Fitting a minibinder to the strand edge of a putative nuclease

An exposed β-strand offers backbone hydrogen bonds that water already satisfies. A binder has to replace that water while fitting its side chains to the mix of greasy and polar groups nearby. That was the problem posed by this site on a putative pre-16S rRNA nuclease from a Xanthomonadales bacterium. Every structure and effect described here was computed, and none was measured.

The target sequence was: MLNLTFIGIDFGLANTGVAVGQTITSTASALKTIHNQGKFNWEELDKIIQQWQPNAIVIGNPLTESGEEQETTRQVANFAKKVTSRYQLPVHLVDERFSSMLAQKEFAEARKSGNAKRKHAENLDSHAAKIILQRWLDSL

The starting 77-residue minibinder was: QISKLEVAIVAVEFRKLVAEKRPEGVELLSMIAYERPFSLDVTVRVGGEERTLTLNLGRGDAKSAEELREKLRELIQ

Modelled complex:
């Protein structure tokens, strides 16, 4: 109970970023980006859930500053229901209004070290998932 | 007030409780916690009947982890 493992998700119809984190380390790490082809690639998420055996899923909720629902917010809510049913895991929807901007900033800073080149286009979504999960862990 | 961490812990406990009661016809259909408003929305199936519990935690619909546990246990009775 004191050590909870979470999978963080930045849901997108074309690409979905995934991260993992634990309460004991208070740290999230980017895992991968799931590339969807016409519909969500559940086989890829299944593998991640099997490997990490998380206690719950954290999903970014793209609300506007005023909290207005948008089409993407509806898509995320529908995805969250499917996640609960498929894995029998609780879902936490967390505010992520600025996660993509922060992920791009982190990539820009990391470019000087050379590591960001390998990750820039392919890993931006997984870094956004990391930011979402890290903020949620910090709020506990 | 109940905290985000307390909700996360109780949610994990509840999912395990539902899993244990699966032979009794209990299924977890949806369990979603929101940050705004701070709330929890749970849907289960018990013996073929769907039941939904919606709690506004920011308004005190459950003020402690134990109160939340009690409400969730009642949902699957």
């Amino acid at each position: 109970m004191l050590n909870l493992t979470f999978i963080g998700i930045d849901f997108g119809l074309a690409n979905t970023g995934v991260a993992v984190g634990q309460t004991i380390t208070s740290t999230a790490s980017a895992l991968k980006t799931i590339h969807n082809q016409g519909k969500f690639n559940w086989e890829e998420l299944d593998k991640i859930i099997q490997q990490w055996q998380p206690n719950a899923i954290v999903i970014g909720n793209p609300l506007t500053e005023s909290g207005e629902e948008q089409e993407t917010t509806r898509q995320v809510a529908n995805f969250a229901k499917k996640v609960t049913s498929r894995y029998q895991l609780p879902v936490h929807l967390v505010d992520e209004r600025f996660s993509s901007m922060l992920a791009q900033k982190e990539f820009a800073e990391a470019r000087k070290s050379g590591n960001a080149k390998r990750k820039h286009a392919e890993n931006l979504d997984s870094h956004a998932a990391k930011i979402i999960l890290q903020r949620w862990l910090d709020s506990l | 007030q109940i905290s985000k961490l307390e909700v996360a812990i109780v949610a994990v406990e509840f999912r395990k409780l539902v899993a244990e009661k699966r032979p009794e016809g209990v299924e977890l259909l949806s369990m979603i916690a929101y940050e705004r408003p701070f709330s929890l929305d749970v849907t289960v199936r018990v013996g073929g009947e769907e039941r939904t519990l919606t709690l506004n935690l920011g308004r005190g619909d459950a003020k402690s982890a134990e109160e939340l546990r009690e409400k969730l246990r009642e949902l699957i009775q």

The binder's first strand paired with target V91 and L93, and its first helix lay over target N55, P90 and L140. Each mutant carried one mutation in the binder and was compared with the template, the best design up to that point.

L28→F enlarged a first-strand leucine that rested on target T84 and Q88 and made a backbone hydrogen bond to Q88. The mutant ranked lower. The binder shifted, bringing F28 and its own R15 to target T27, so the ring may have fitted poorly in leucine's place.

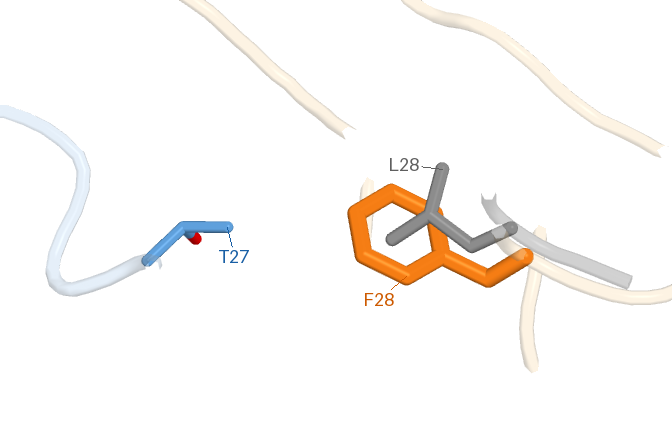
L28→F near target T27, with the old binder laid onto the new pose, the old side chain gray, the new one orange and target residues blue. Only one of the repeated predictions is pictured each time, with dashes for its possible hydrogen bonds; only those that persist from model to model count as bonds in the text.

V12→L lengthened a helix residue that touched target N55. Predicted affinity was much lower. No reliable binding mode emerged, perhaps because leucine's branched, greasy end could not be accommodated beside that amide.

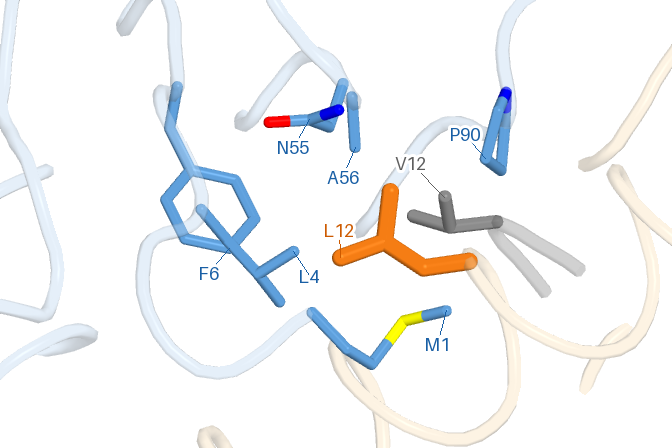
V12→L laid onto the template's pose, near target L4, F6, N55 and P90.

E35→M removed the charge from a loop residue lying against target V94. This was predicted to destabilize the complex. The binder's placement became uncertain, hinting that the carboxylate offered something a hydrophobic chain could not.

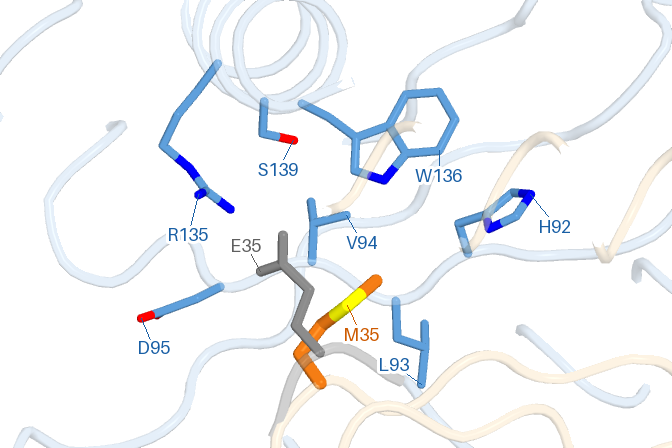
E35→M laid onto the template's pose, near target V94, D95 and R135.

M31→I altered a strand residue that leaned on target P90 and paired its backbone with V91. The mutant ranked far lower and had no well-defined position on the target. Isoleucine usually suits strands, but its branch next to the backbone may have prevented the fit that flexible methionine achieved.

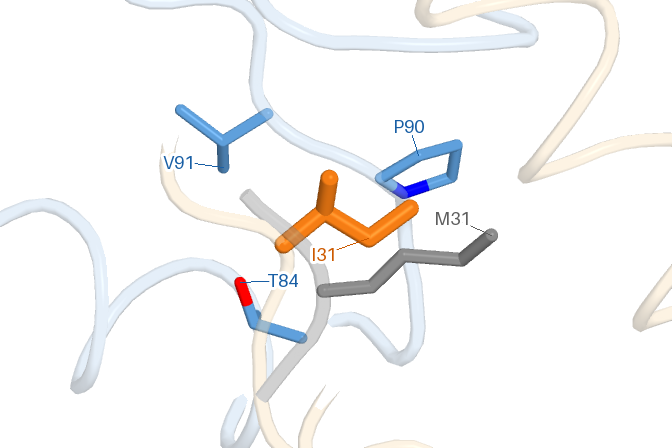
M31→I laid onto the template's pose, near target T84, P90 and V91.

A19→I added bulk at a helix position with no consistent target contact. Predicted affinity was much higher, and this mutant became the template. I19 also stayed clear of the target, although binder R15 now lay against target Q88. Better packing within the binder may have positioned the helix, but the contacts do not establish that.

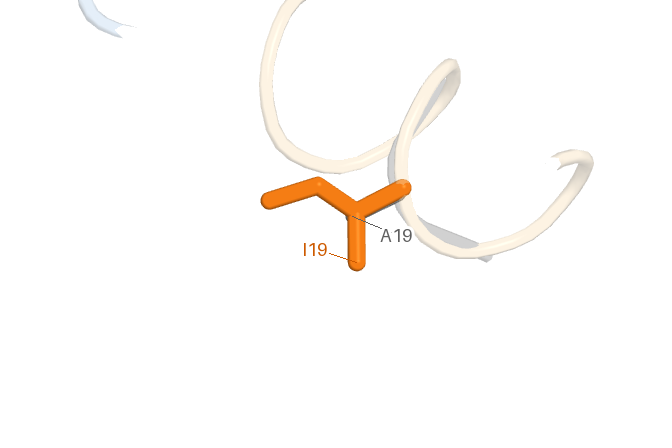
A19→I, with no target residue close enough to draw.

Y34→M replaced a strand aromatic that rested on target L93. The model predicted a strongly destabilized complex. Methionine only grazed L93, and despite new contacts elsewhere, binder V12 lost target N55 and binder R15 stopped lying against target Q88 and L89. The broad ring probably covered L93 better than a thin chain could.

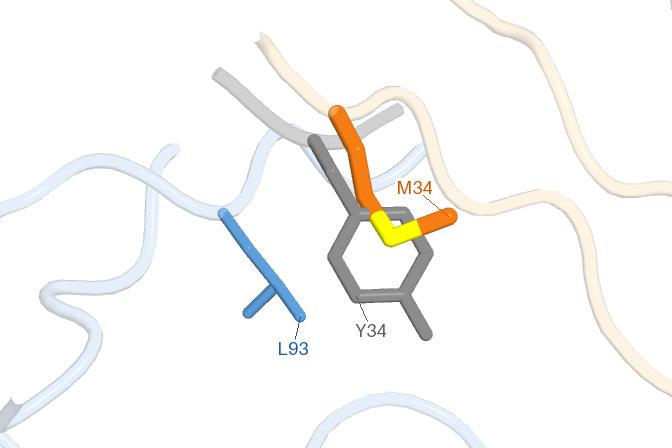
Y34→M beside target L93.

K4→Y exchanged a helix lysine that hydrogen-bonded to target S139 for an aromatic. This mutant ranked far below the template. The binder adopted a different pose, with Y4 on target I24, suggesting that the rigid ring was ill suited to the original site.

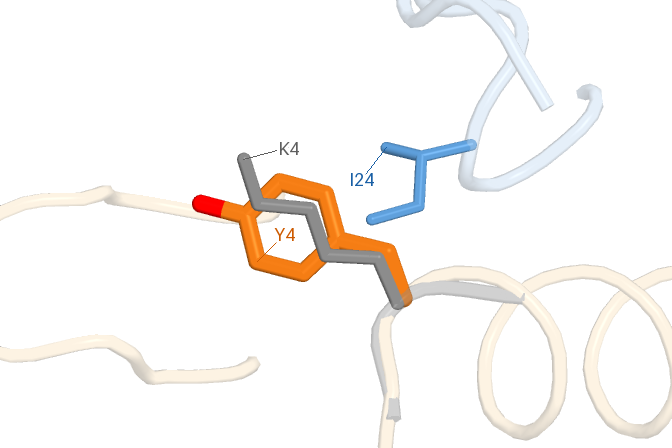
K4→Y near target I24, with the old binder laid onto the new pose.

V12→N put an amide where valine touched target N55. Predicted affinity was essentially unchanged, and the template kept valine. N12 hydrogen-bonded to N55 and the helix gained contacts with target F6 and S139, but binder E35 lost its backbone bond to target L93. Asparagine is shaped much like leucine, so its polarity may explain why it was tolerated.

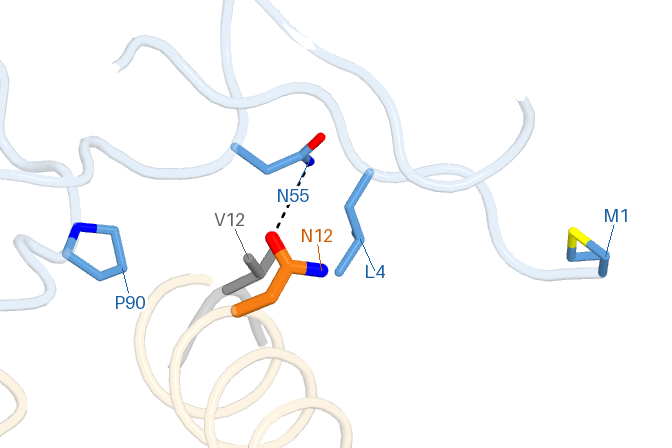
V12→N among target M1, L4, N55 and P90.

R15→I removed a helix arginine that hydrogen-bonded to the backbone of target Q88 and lay along Q88, L89 and P90. Predicted affinity was far lower. The pose changed, and I15 made no lasting target contact. Isoleucine has neither arginine's reach nor its hydrogen-bond donors, and both probably mattered.

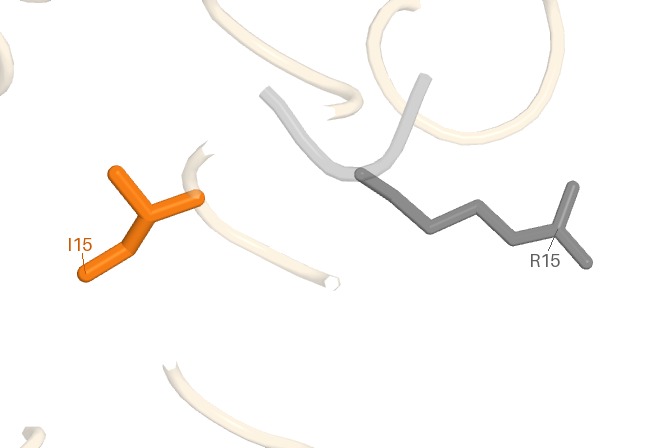
R15→I, with the old binder laid onto the new pose and no target residue close enough to draw.

L40→M changed a second-strand residue that had no regular contact with the target. It was predicted to stabilize the complex and joined I19 in the template. M40 stayed away from the target too, so the contacts leave the gain unexplained.

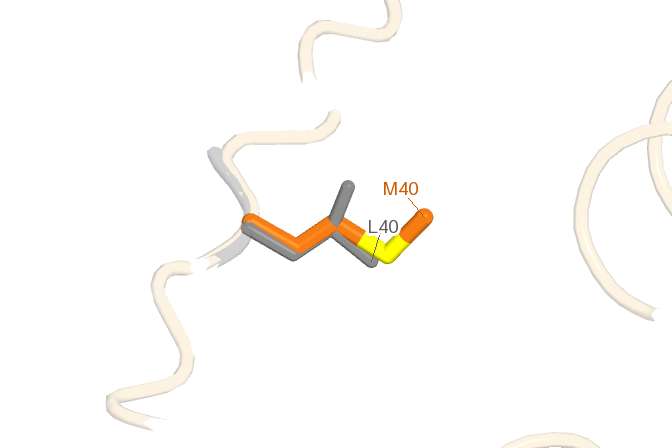
L40→M, with no target residue near enough to show.

E35→K reversed the charge of a residue that, in this template, touched target V94, paired its backbone with L93 and hydrogen-bonded to the backbone of D95. The mutant ranked much lower. The binder shifted, K35 kept only the L93 bond, and binder K4 lost target S139. Like methionine, lysine cannot stand in for a carboxylate as a hydrogen-bond acceptor, and its charge may have added a penalty near the target's arginines.

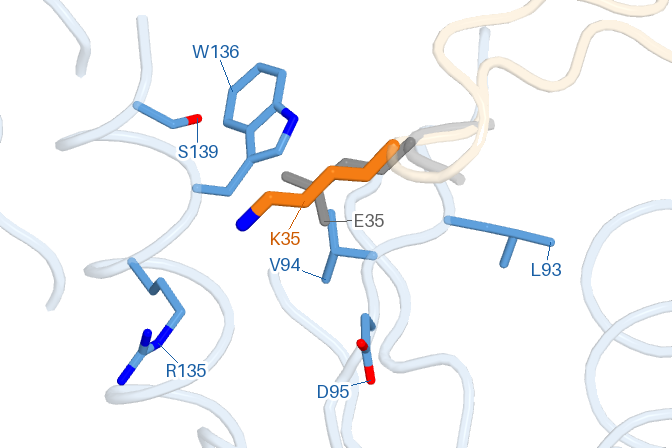
E35→K near target L93, V94, D95 and R135.

A8→S added a hydroxyl to a helix alanine that brushed target L4 and H92. The ranking hardly moved, and alanine stayed. S8 hydrogen-bonded to H92 while binder A33 lost contact with that histidine, possibly an even trade.

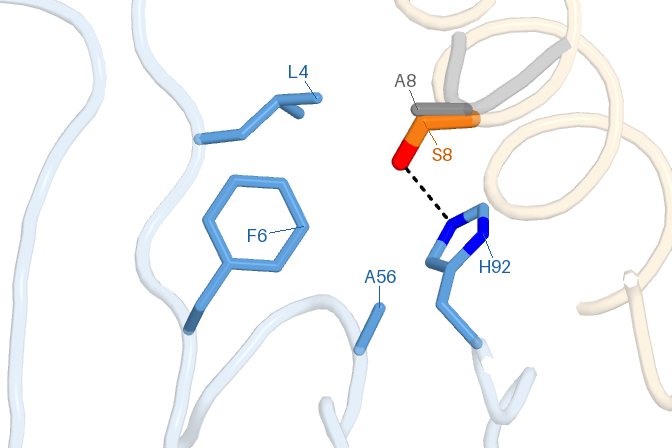
A8→S among target L4, F6, A56 and H92.

I9→F placed a ring where helix isoleucine touched target L2. Predicted affinity stayed about level, so the template was retained. F9 met target L4 instead, apparently swapping one hydrophobic contact for a comparable one.

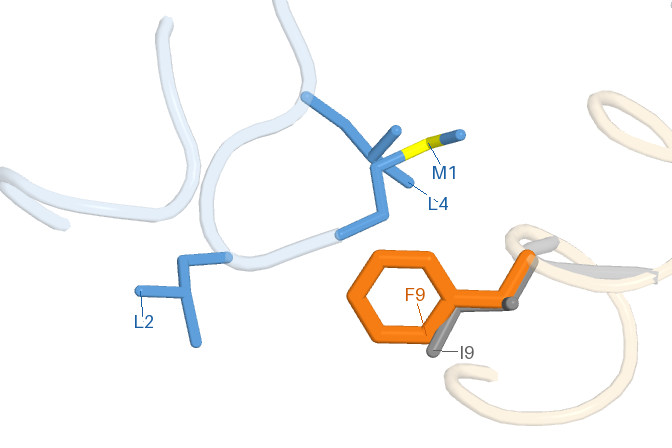
I9→F beside target M1, L2 and L4.

A33→F enlarged a strand residue that paired with the backbone of target V91 and L93 and touched H92. The mutant ranked about even and was not adopted. F33 preserved all of those interactions, though binder L28 lost its backbone bond to target Q88. There seemed to be room for a ring but little reward.

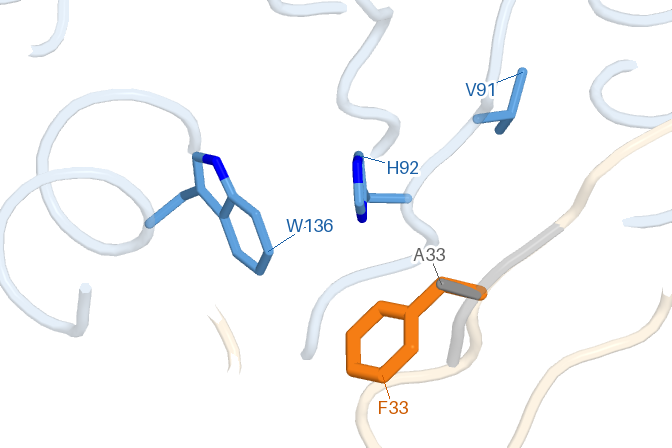
A33→F near target V91, H92 and W136.

A8→Y introduced a large aromatic where alanine lightly touched target L4 and H92. A large destabilization of the complex was predicted. The binder could not be placed reliably, suggesting a space that admitted serine but was too tight for tyrosine.

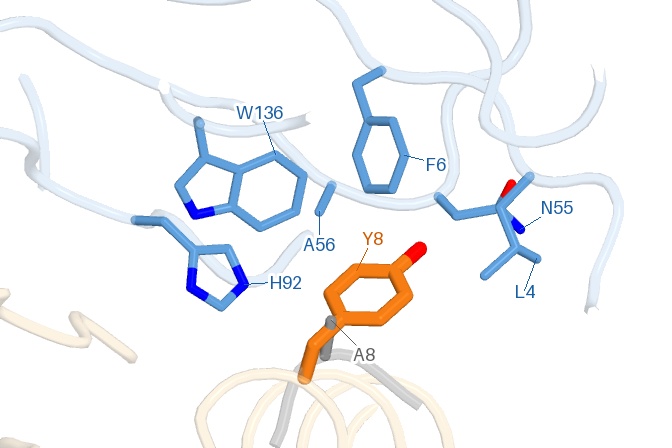
A8→Y laid onto the template's pose, near target L4, F6, H92 and W136.

K4→Q neutralized the lysine that hydrogen-bonded to target S139. Predicted affinity was little changed, and lysine was kept. Q4 only skimmed target W136 and L140, and binder L28 lost its backbone bond to target Q88. The S139 bond thus looked dispensable, pointing to tyrosine's bulk or shape as the earlier problem.

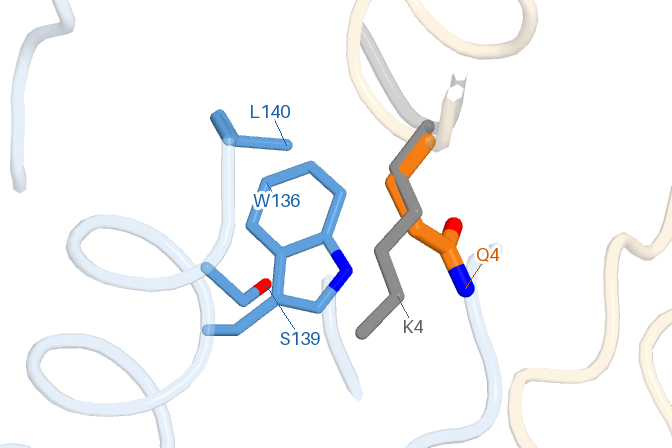
K4→Q beside target W136, S139 and L140.

R15→I was repeated on the template containing M40, where arginine still bonded to the backbone of target Q88 and lay along Q88 and L89. Once again the mutant ranked far lower. This time no dependable pose emerged, consistent with arginine anchoring the helix to that loop.

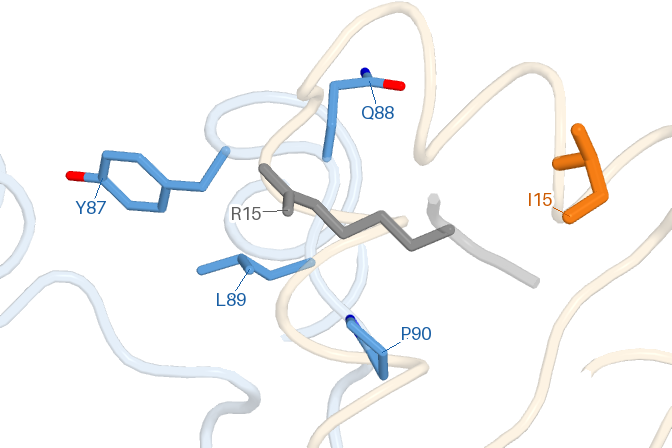
R15→I laid onto the template's pose, near target Y87, Q88, L89 and P90.

The best design carried A19→I and L40→M, ranked far above the start and had a confidently predicted interface.

Its sequence was: QISKLEVAIVAVEFRKLVIEKRPEGVELLSMIAYERPFSMDVTVRVGGEERTLTLNLGRGDAKSAEELREKLRELIQ

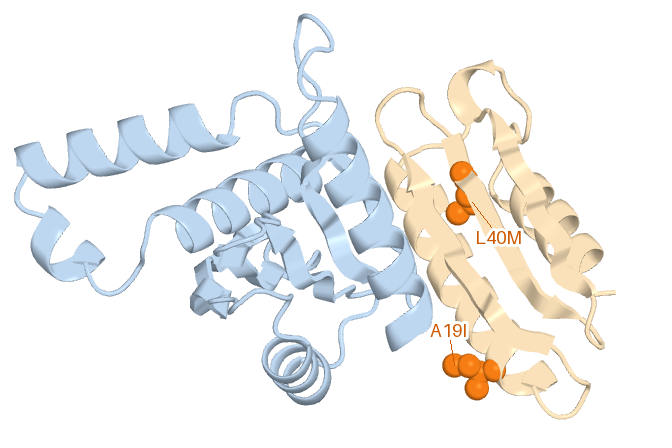
The final complex, with the target pale blue, the binder pale orange and the side chains that differ from the start as orange spheres.

On this target, the predictions favored a binder strand paired with target V91 and L93 through the backbones of M31, A33 and E35. Along that stretch they preferred leucine at 28 against target Q88, flexible methionine at 31 over target P90, tyrosine at 34 on target L93, and glutamate at 35 near the backbone of target D95. Binder I32 also touched target A80, K81, T84 and L93, and binder R36 formed a salt bridge with target D95, though neither was varied.

On the binder's helix, the predictions favored arginine at 15 reaching the backbone of target Q88, a small residue at 8, valine or asparagine at 12, and a flexible polar chain at 4. They disfavored aromatics at 4, 8 and 28, leucine at 12, isoleucine at 15 or 31, and losing the ring at 34 or the carboxylate at 35. New hydrogen bonds at 8 and 12 and rings at 9 and 33 brought no clear benefit. Both predicted gains came from hydrophobic side chains, I19 and M40, that made no steady contact with the target.